Q: A tryptophan sits in a loop of the target, a DUF2384 domain-containing protein from Pseudomonadales, beside helices bearing both greasy and acidic side chains. An 88-residue minibinder is modelled against that surface.

The target sequence is: MQVLDIPSEFTAALRRHANLYFWDIAEEVGAWNDADRLKVIRLGYPSAFITMLSAELKLPRHELSPILNLSSSSIERRVKDGKRLDAVASERIDRFLQVALLAKEVFEDSQVATKWLITPNHSLGGERPFSLCDTELGAKQVRRVLHAIEWGNAA

The starting binder is: SVKIKTKFKNPTVQRLADAAERAANAGSGIALLYTFFDVAGGFGPLEDALEEDEDPDSEESQEHRATIAELIELADIIHEFFKAALAA

A model of the two together, with the target as the first chain:
């Protein structure tokens, strides 16, 4: 079956609103107590969150594969079927959200934070901060760099 | 308390609007999150139906586009609920 000339309304809607939806949703989740965050991690983030994240970061969905520990085909299938992510992928998304919120706090600008998260960083061995959030140890390194930036700005 | 003033023509969209209103009034960020993504999940089936339609100007295709427009409006309304919760 060939794709029709009619553009995807879902993709168009997300492009118009992705950065507004993502950051406000992330801040809402970040304001939850630990018990509520644990509930969502165990219930599973909706897979459509991947599409919103892809649109915000301006990365194709397959580049999110390492942080989610899912194949590109598994990501596409879950998004198409409207399924929830498992607890492992949901914990990784939640971990990234907390790093992203810290970046927004440090830079005081969501667009600057987004660009920083996807830009190779010399202080992180040339890795993108986003890429390092696939492990807690990597995320800790990213948080340490962000705190150093914040402390240096105050000094 | 919050009240969604828009009356949606599509019954499924109206049901989601009622759920969003309940979630916001209950102060349940979790319920609001899942309702938002239930709205987002409505796009896929409608886009599939539009892609398979032989006549893009048919009444059925027009109804699908109108429903998509309603889902976009509801997504924006729920987004305002997130903003309001953060301001409090």
């Amino acid at each position: 079956m060939q794709v029709l000339d009619i553009p995807s309304e879902f993709t168009a809607a997300l492009r118009r609103h992705a950065n507004l939806y993502f950051w406000d949703i992330a801040e809402e989740v970040g304001a939850w107590n630990d018990a509520d965050r644990l509930k969502v991690i165990r219930l599973g983030y909706p897979s459509a969150f991947i599409t919103m994240l892809s649109a915000e970061l301006k990365l194709p969905r397959h580049e999110l594969s390492p942080i989610l520990n899912l194949s590109s085909s598994s990501i596409e299938r879950r998004v198409k079927d409207g399924k929830r992510l498992d607890a492992v992928a949901s914990e990784r998304i939640d971990r990234f959200l907390q790093v992203a919120l810290l970046a927004k706090e440090v830079f005081e600008d969501s667009q600057v934070a987004t660009k920083w998260l996807i830009t190779p960083n010399h202080s992180l061995g040339g890795e993108r901060p986003f890429s390092l959030c696939d492990t807690e140890l990597g995320a800790k390194q990213v948080r340490r760099v962000l705190h150093a930036i914040e402390w240096g700005n105050a000094a | 308390s919050v009240k969604i003033k828009t009356k949606f023509k599509n019954p499924t969209v109206q049901r989601l609007a009622d759920a969003a209103e309940r979630a916001a009034n209950a102060g349940s960020g979790i319920a609001l999150l899942y309702t938002f993504f239930d709205v987002a999940g409505g796009f896929g089936p409608l886009e599939d139906a539009l892609e398979e339609d032989e006549d893009p100007d048919s009444e059925e295709s027009q109804e699908h586009r109108a429903t998509i427009a309603e889902l976009i409006e509801l997504a924006d309304i729920i987004h305002e609920f997130f903003k309001a919760a953060l301001a409090a």

How are swaps in the binder judged?

A: Each candidate is compared with the reference, the best design so far, which begins as the starting binder. All structures and binding effects here come from prediction rather than measurement. Swapped residues always belong to the binder, and the partners they touch belong to the target.

Q: What comes of glutamate 52 to arginine in helix 2, with proline 56 to alanine in a loop? Neither has a steady partner.

A: The predicted stability is essentially unchanged, so the reference stays. Neither new residue engages the target. The binder's Asp48 loses its salt bridge to Lys80, which suggests that this pairing matters little.

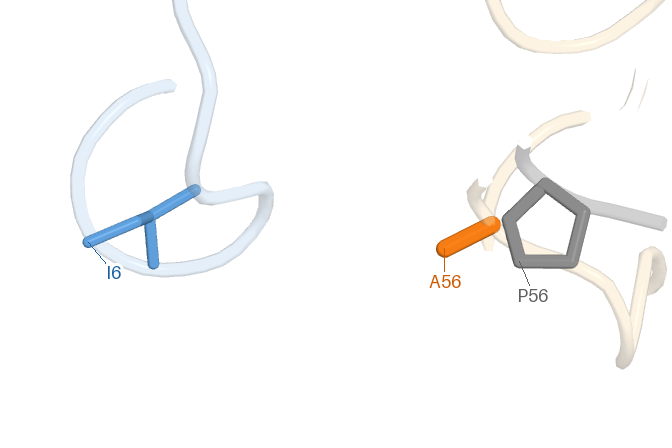
Proline 56 to alanine near target Ile6, with the old side chain gray, the new one orange and target residues blue. Only one of the repeated predictions is pictured each time, with dashes for its possible hydrogen bonds; the text goes by what most predictions agree on, which may be fewer bonds.

Q: Suppose glutamate 52 to phenylalanine comes with phenylalanine 82 to serine. Phe82, in helix 3, rests against Ile25 and Glu28.

A: That pair is disfavored by the calculation. No reliable arrangement of the complex emerges, so the new contacts are unknown. Serine may be too small to cover what the ring covers, but the two swaps are not separated.

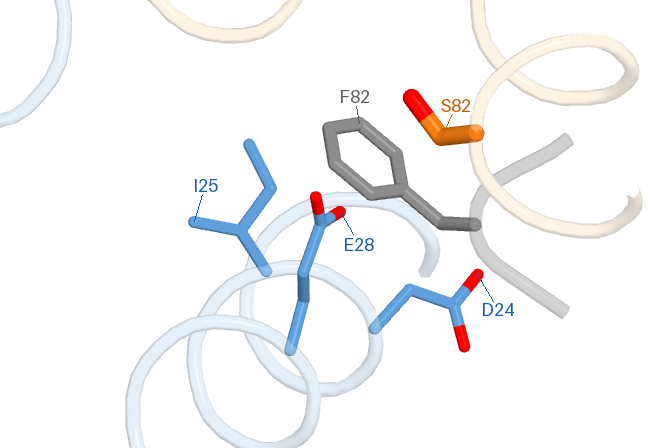
Phenylalanine 82 to serine, with target Asp24, Ile25 and Glu28.

Q: Take phenylalanine 36 to isoleucine, phenylalanine 37 to tyrosine, aspartate 76 to glutamate and histidine 79 to tyrosine. In helix 2, Phe36 touches Tyr21 and Ile25, while Phe37 nestles among Ile25, Pro46, Ala48, Phe49 and Met52. In helix 3, Asp76 hydrogen-bonds to Tyr21, and His79 to Asp24 and the Leu20 backbone.

A: Together they are predicted to destabilize the complex severely, and the binder cannot be placed with confidence. A hydroxyl might be costly in the nonpolar pocket around position 37, though any of the swaps could contribute.

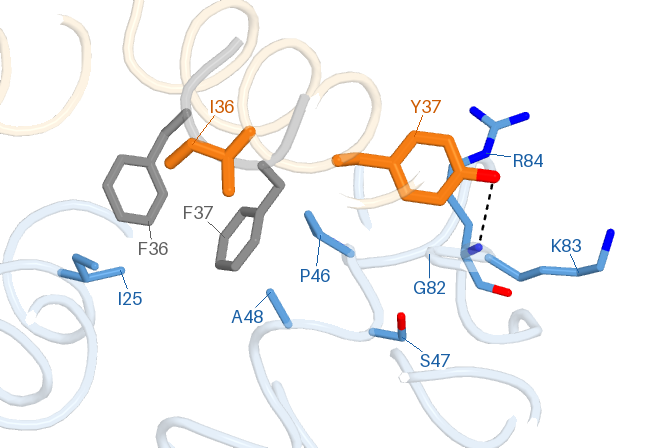
Phenylalanine 37 to tyrosine and phenylalanine 36 to isoleucine, with target Ile25, Pro46 and Ala48.

Q: How about glutamate 47 to isoleucine and leucine 86 to lysine? Glu47, in helix 2, hydrogen-bonds to Ser8 and the backbone of Glu9 and Phe10. Leu86, in helix 3, lies against Asp24, Glu27 and Glu28.

A: The calculation shows no real preference, and neither swap is kept. Ile47 touches Leu14, and Lys86 forms a salt bridge with Glu27. The new interactions may simply offset those given up.

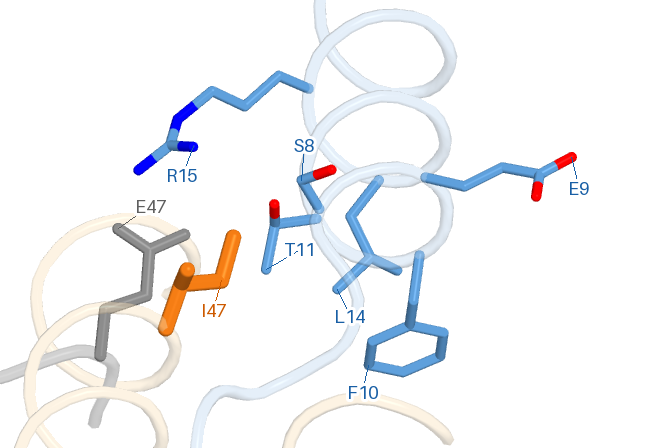
Glutamate 47 to isoleucine, with target Ser8, Glu9, Phe10 and Leu14.

Q: And glutamate 47 to histidine alone, starting from those same hydrogen bonds?

A: Again the prediction is about level, and the reference holds. His47 hydrogen-bonds to Thr11 and leans on Leu14. Elsewhere, binder Arg65 and Ile72 pick up Phe10 and His17, while Asp48 loses Lys80 and His79 stops packing against Leu20. Position 47 seems to accept quite different chemistry.

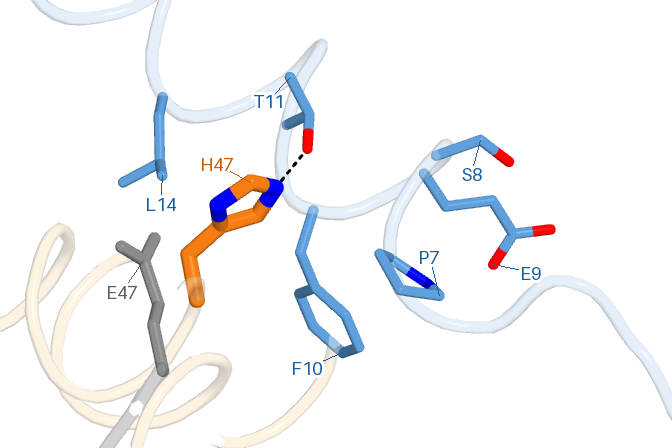
Glutamate 47 to histidine, with target Ser8, Thr11 and Leu14.

Q: What about tyrosine 34 to glutamine with phenylalanine 37 to tryptophan? Tyr34, in helix 2, contacts Leu43, Pro46 and Arg84 and hydrogen-bonds to the Gly44 backbone, next to the pocket holding Phe37.

A: This candidate is disfavored by the calculation and has no dependable bound structure. Glutamine lacks the broad face of a ring, and tryptophan may crowd the pocket; either could account for it.

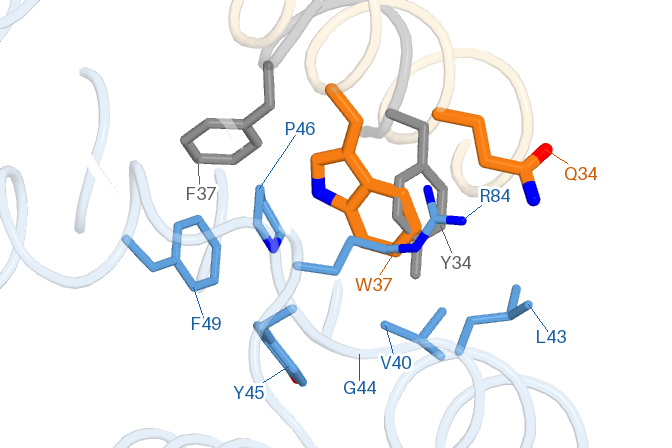
Phenylalanine 37 to tryptophan and tyrosine 34 to glutamine, with target Leu43, Gly44, Pro46 and Phe49.

Q: Another candidate combines lysine 7 to glutamate in a loop, arginine 15 to glutamate in helix 1, aspartate 38 to alanine in helix 2, and histidine 79 to arginine. Only His79 has steady partners: Leu20, Tyr21 and Asp24.

A: The combination is predicted to destabilize the complex greatly. With no trustworthy placement, contacts cannot explain why. Swaps away from the interface can still alter a binder's fold or charge balance, so the blame cannot be pinned on position 79.

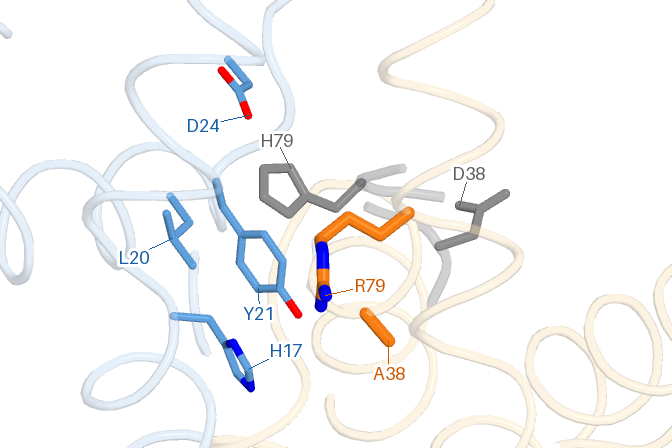
Histidine 79 to arginine and aspartate 38 to alanine, overlaid on the reference's pose, with target Leu20, Tyr21 and Asp24.

Q: Within helix 2, consider isoleucine 30 to leucine, tyrosine 34 to phenylalanine, phenylalanine 37 to tryptophan and phenylalanine 43 to leucine. Ile30 touches the loop tryptophan, Trp32, plus Asp36 and Val40. Tyr34 and Phe37 share Pro46, and Phe43 meets Phe10.

A: The set is disfavored by the calculation, and its binding geometry is uncertain. Even conservative swaps change shape and hydrogen bonding. Losing the Tyr34 hydroxyl or enlarging residue 37 is a plausible cause, but neither is isolated.

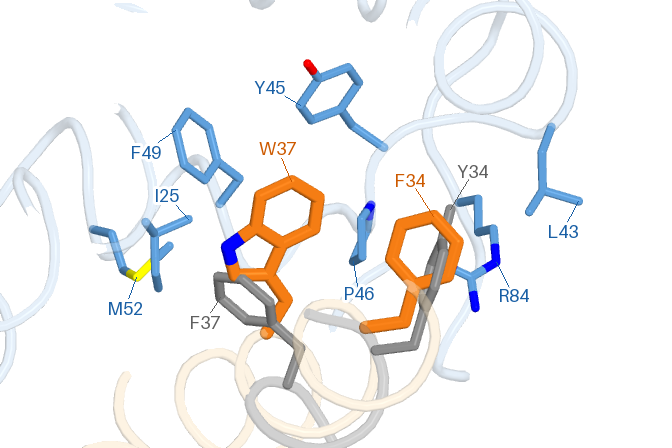
Phenylalanine 37 to tryptophan and tyrosine 34 to phenylalanine, with target Ile25, Pro46, Phe49 and Met52.

Q: What follows from phenylalanine 43 to isoleucine and phenylalanine 82 to histidine? The first ring touches Phe10, the second Ile25 and Glu28.

A: The computed effect is neutral, so neither carries forward. Ile43 has no steady partner, suggesting that ring is dispensable. His82 keeps both partners and adds a hydrogen bond to Glu28, so a smaller, polar ring apparently serves there.

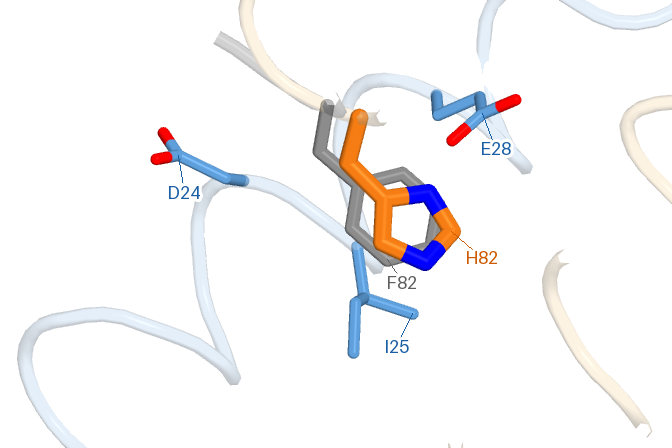
Phenylalanine 82 to histidine, with target Asp24, Ile25 and Glu28.

Q: Now take glutamate 47 to aspartate, glutamate 51 to leucine, isoleucine 68 to histidine and phenylalanine 82 to glutamine. Glu47 holds the stretch from Ser8 to Phe10, and Glu51, also in helix 2, is unpartnered. Ile68, in helix 3, touches Glu9, and Phe82 covers Ile25 and Glu28.

A: The calculation puts this roughly even with the reference, which remains. Asp47 grazes Thr11, Leu51 and His68 have no lasting contacts, and Gln82 keeps only Glu28. Binder Asp48 and Leu86 also let go of Lys80 and Asp24. The contacts do not explain why these losses cost so little.

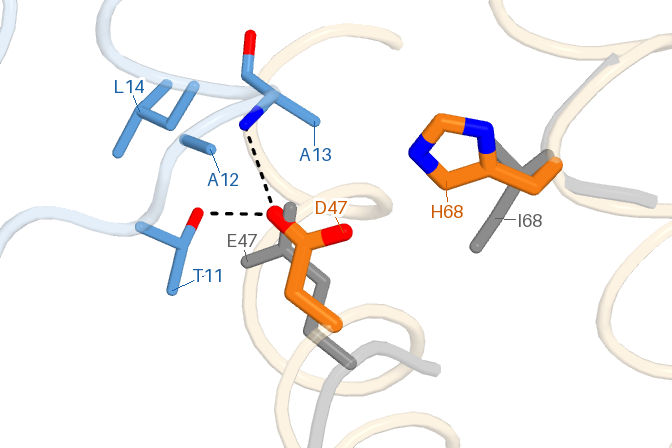
Glutamate 47 to aspartate and isoleucine 68 to histidine, the old binder overlaid on the new pose, with target Thr11, Ala13 and Leu14.

Q: What of alanine 40 to tyrosine with histidine 79 to arginine? Ala40, in helix 2, only brushes Phe10, while His79 sits against Leu20, Tyr21 and Asp24.

A: This pair is predicted to stabilize the complex greatly, and it becomes the reference. Tyr40 reaches Ala18, Ala48, Thr51 and Met52, probably filling space that alanine leaves empty. Arg79 keeps the hydrogen bond to the Leu20 backbone and makes a salt bridge with Asp24, which binder Leu86 no longer touches. Both swaps may contribute.

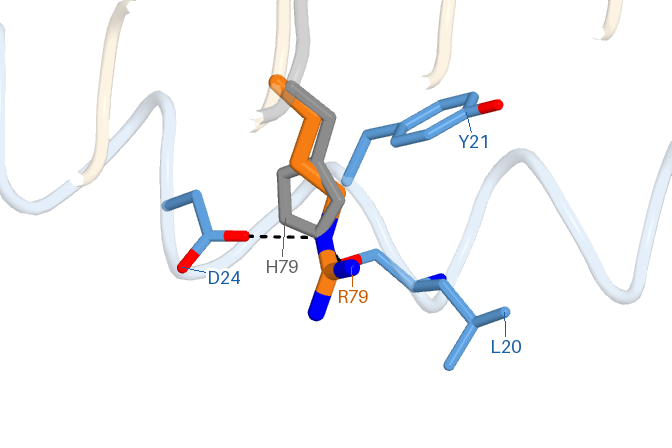
Histidine 79 to arginine, with target Leu20, Tyr21 and Asp24.

Q: On that reference, what does tyrosine 34 to aspartate do? The ring lies on Leu43, Pro46 and Arg84, with its hydrogen bond to Gly44.

A: It is strongly disfavored by the calculation. Asp34 forms a salt bridge with Arg84, but the ring's packing and hydrogen bond vanish, and binder Ile30 loses Val40. A charge pair seems a poor substitute for an aromatic side chain fitted against this loop.

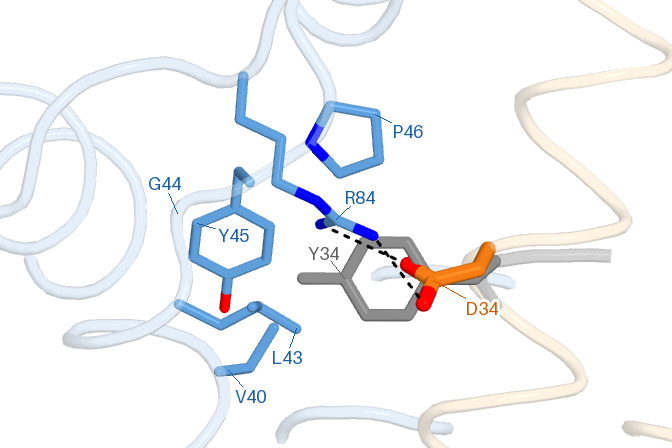
Tyrosine 34 to aspartate, with target Leu43, Gly44, Pro46 and Arg84.

Q: And alanine 85 to arginine? Ala85, in helix 3, scarcely reaches Glu28.

A: The swap is favored by the calculation and joins the reference. Arg85 lies along Glu28 and forms a salt bridge with it, likely adding attraction without sacrificing any packing. Meanwhile binder Leu33 gains Tyr45, and Asp76 loses its hydrogen bond to Tyr21.

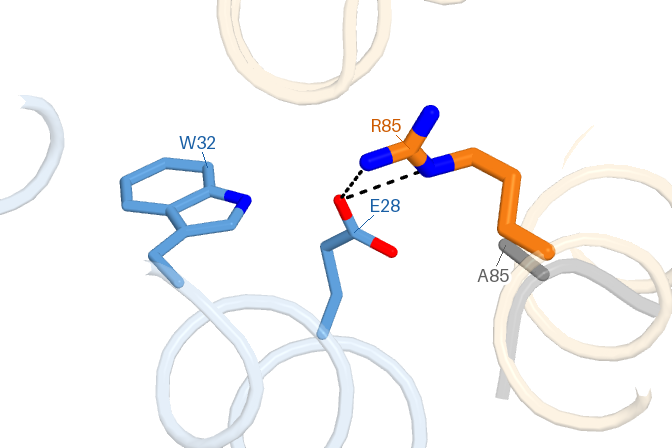
Alanine 85 to arginine, with target Glu28 and Trp32.

Q: What happens with arginine 79 to histidine by itself? Arg79 contacts Leu20 and Tyr21 and pairs with Asp24.

A: The reversal is predicted to destabilize the complex, so the reference is unchanged. His79 hydrogen-bonds to Asp24, but the salt bridge and the bond to the Leu20 backbone are gone. Other contacts shift too, yet this lone swap suggests that arginine's charge and reach suit the site.

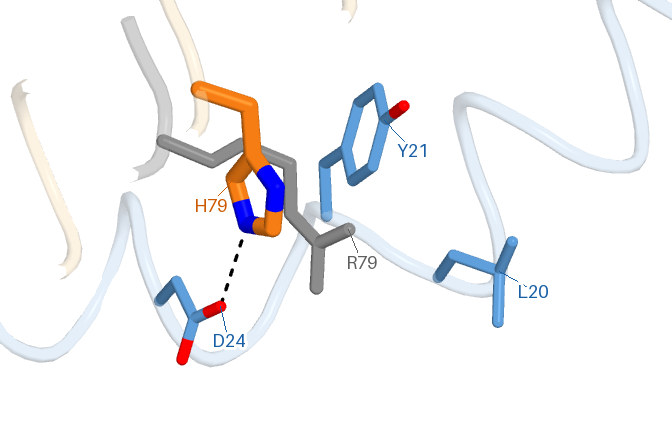
Arginine 79 to histidine, with target Leu20, Tyr21 and Asp24.

Q: Suppose arginine 79 to histidine comes with leucine 33 to phenylalanine, phenylalanine 43 to isoleucine and proline 45 to arginine, those three in helix 2. Leu33 touches Ile25, Trp32 and Tyr45, Phe43 now meets Leu14, and Pro45 has no steady partner.

A: This candidate is favored by the calculation, and all four swaps enter the reference. Phe33 keeps leucine's partners and adds Val29, Pro46 and Phe49. Ile43 makes no steady contact, Arg45 skims Val79, Lys80 and Gly82, and His79 hydrogen-bonds to Asp24. Broader nonpolar packing at 33 may outweigh the lost salt bridge, although no candidate tests it alone.

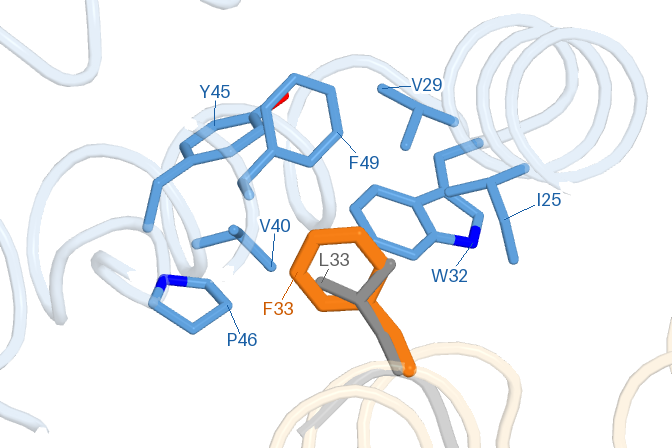
Leucine 33 to phenylalanine, with target Ile25, Val29, Trp32, Tyr45, Pro46 and Phe49.

Q: How do phenylalanine 36 to isoleucine, isoleucine 68 to leucine, aspartate 76 to serine and phenylalanine 82 to isoleucine fare? Phe36 covers Tyr21 and Ile25, Ile68 now touches Phe10, Asp76 again hydrogen-bonds to Tyr21, and Phe82 meets Ile25 and Glu28.

A: They are predicted to destabilize the complex sharply. Leu68 has no steady partner, and the others make only glancing contact. Binder Tyr40, Arg85 and Leu86 each lose some packing, though Leu86 gains Glu28. Thinner coverage of target Tyr21 and Ile25 is a likely shared cause.

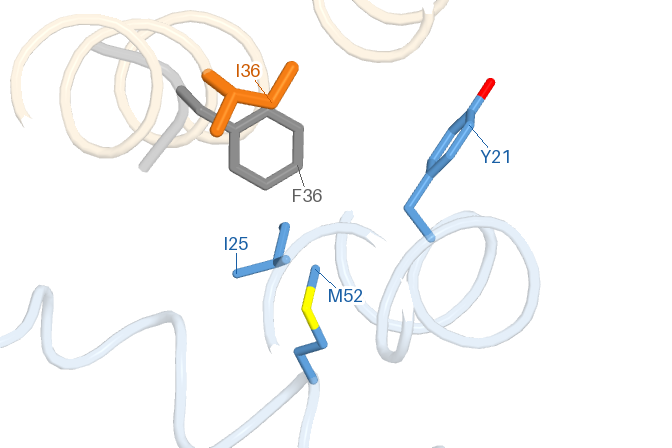
Phenylalanine 36 to isoleucine, with target Tyr21, Ile25 and Met52.

Q: What about tyrosine 40 to histidine with leucine 50 to lysine? Tyr40 now contacts Ala18, Tyr21, Thr51 and Met52, while Leu50, in the same helix, has no regular partner.

A: The pair is disfavored by the calculation and is not kept. His40 retains only Tyr21 and Met52, and Lys50 touches Phe10. The smaller, more polar ring probably fills the space less well, though lysine may share responsibility.

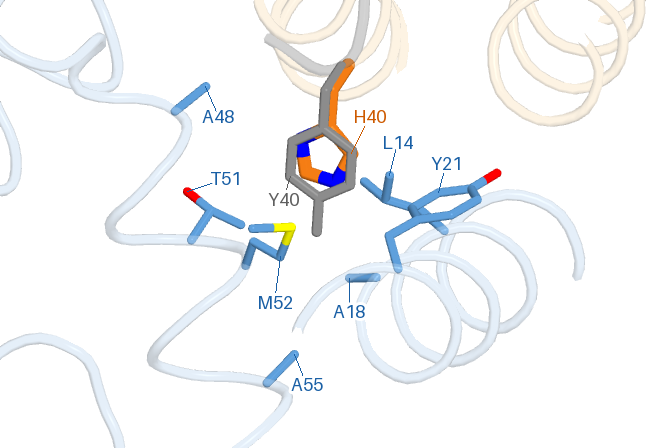
Tyrosine 40 to histidine, with target Ala18, Tyr21, Thr51 and Met52.

Q: Which design ranks highest overall?

A: The one carrying Phe33, Tyr40, Ile43, Arg45 and Arg85, with histidine at 79 as in the start. It is strongly favored by the calculation over the starting binder, and its interface is predicted with confidence.

Its sequence is: SVKIKTKFKNPTVQRLADAAERAANAGSGIALFYTFFDVYGGIGRLEDALEEDEDPDSEESQEHRATIAELIELADIIHEFFKARLAA

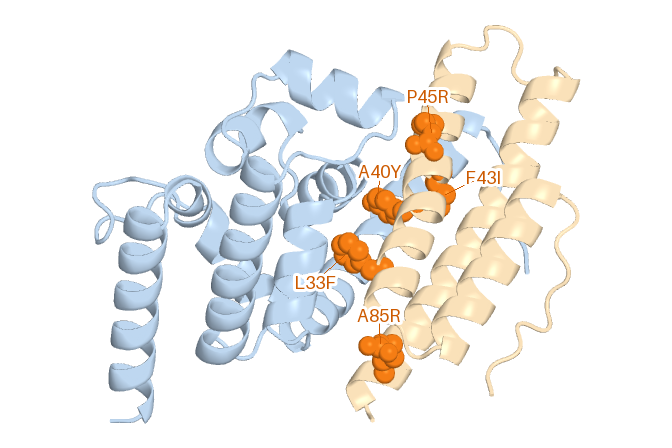
The whole final complex, with the target pale blue, the binder pale orange and side chains that differ from the start as orange spheres.

Q: What does this target want from a binder?

A: The predictions favor an aromatic face on helix 2. That means phenylalanine at 33 beside target Trp32, tyrosine at 34 against the Gly44 loop, phenylalanines at 36 and 37 around Ile25, and tyrosine at 40 reaching Ala18 and Met52. Of these, only position 34 is tested alone.

On helix 3 they favor positive charge facing the target's acids, with arginine at 85 for Glu28. At 79, facing Asp24, arginine outranks histidine in a direct comparison, although the top design carries histidine. Position 82 accepts phenylalanine, histidine or glutamine, and positions 43 and 47 appear forgiving.

The predictions argue most clearly against trading the ring at 34 for aspartate. With less certainty, since these swaps come in groups, they also discourage enlarging residue 37, shrinking 36 or 40, replacing the binder's Asp76, and putting serine or isoleucine at 82.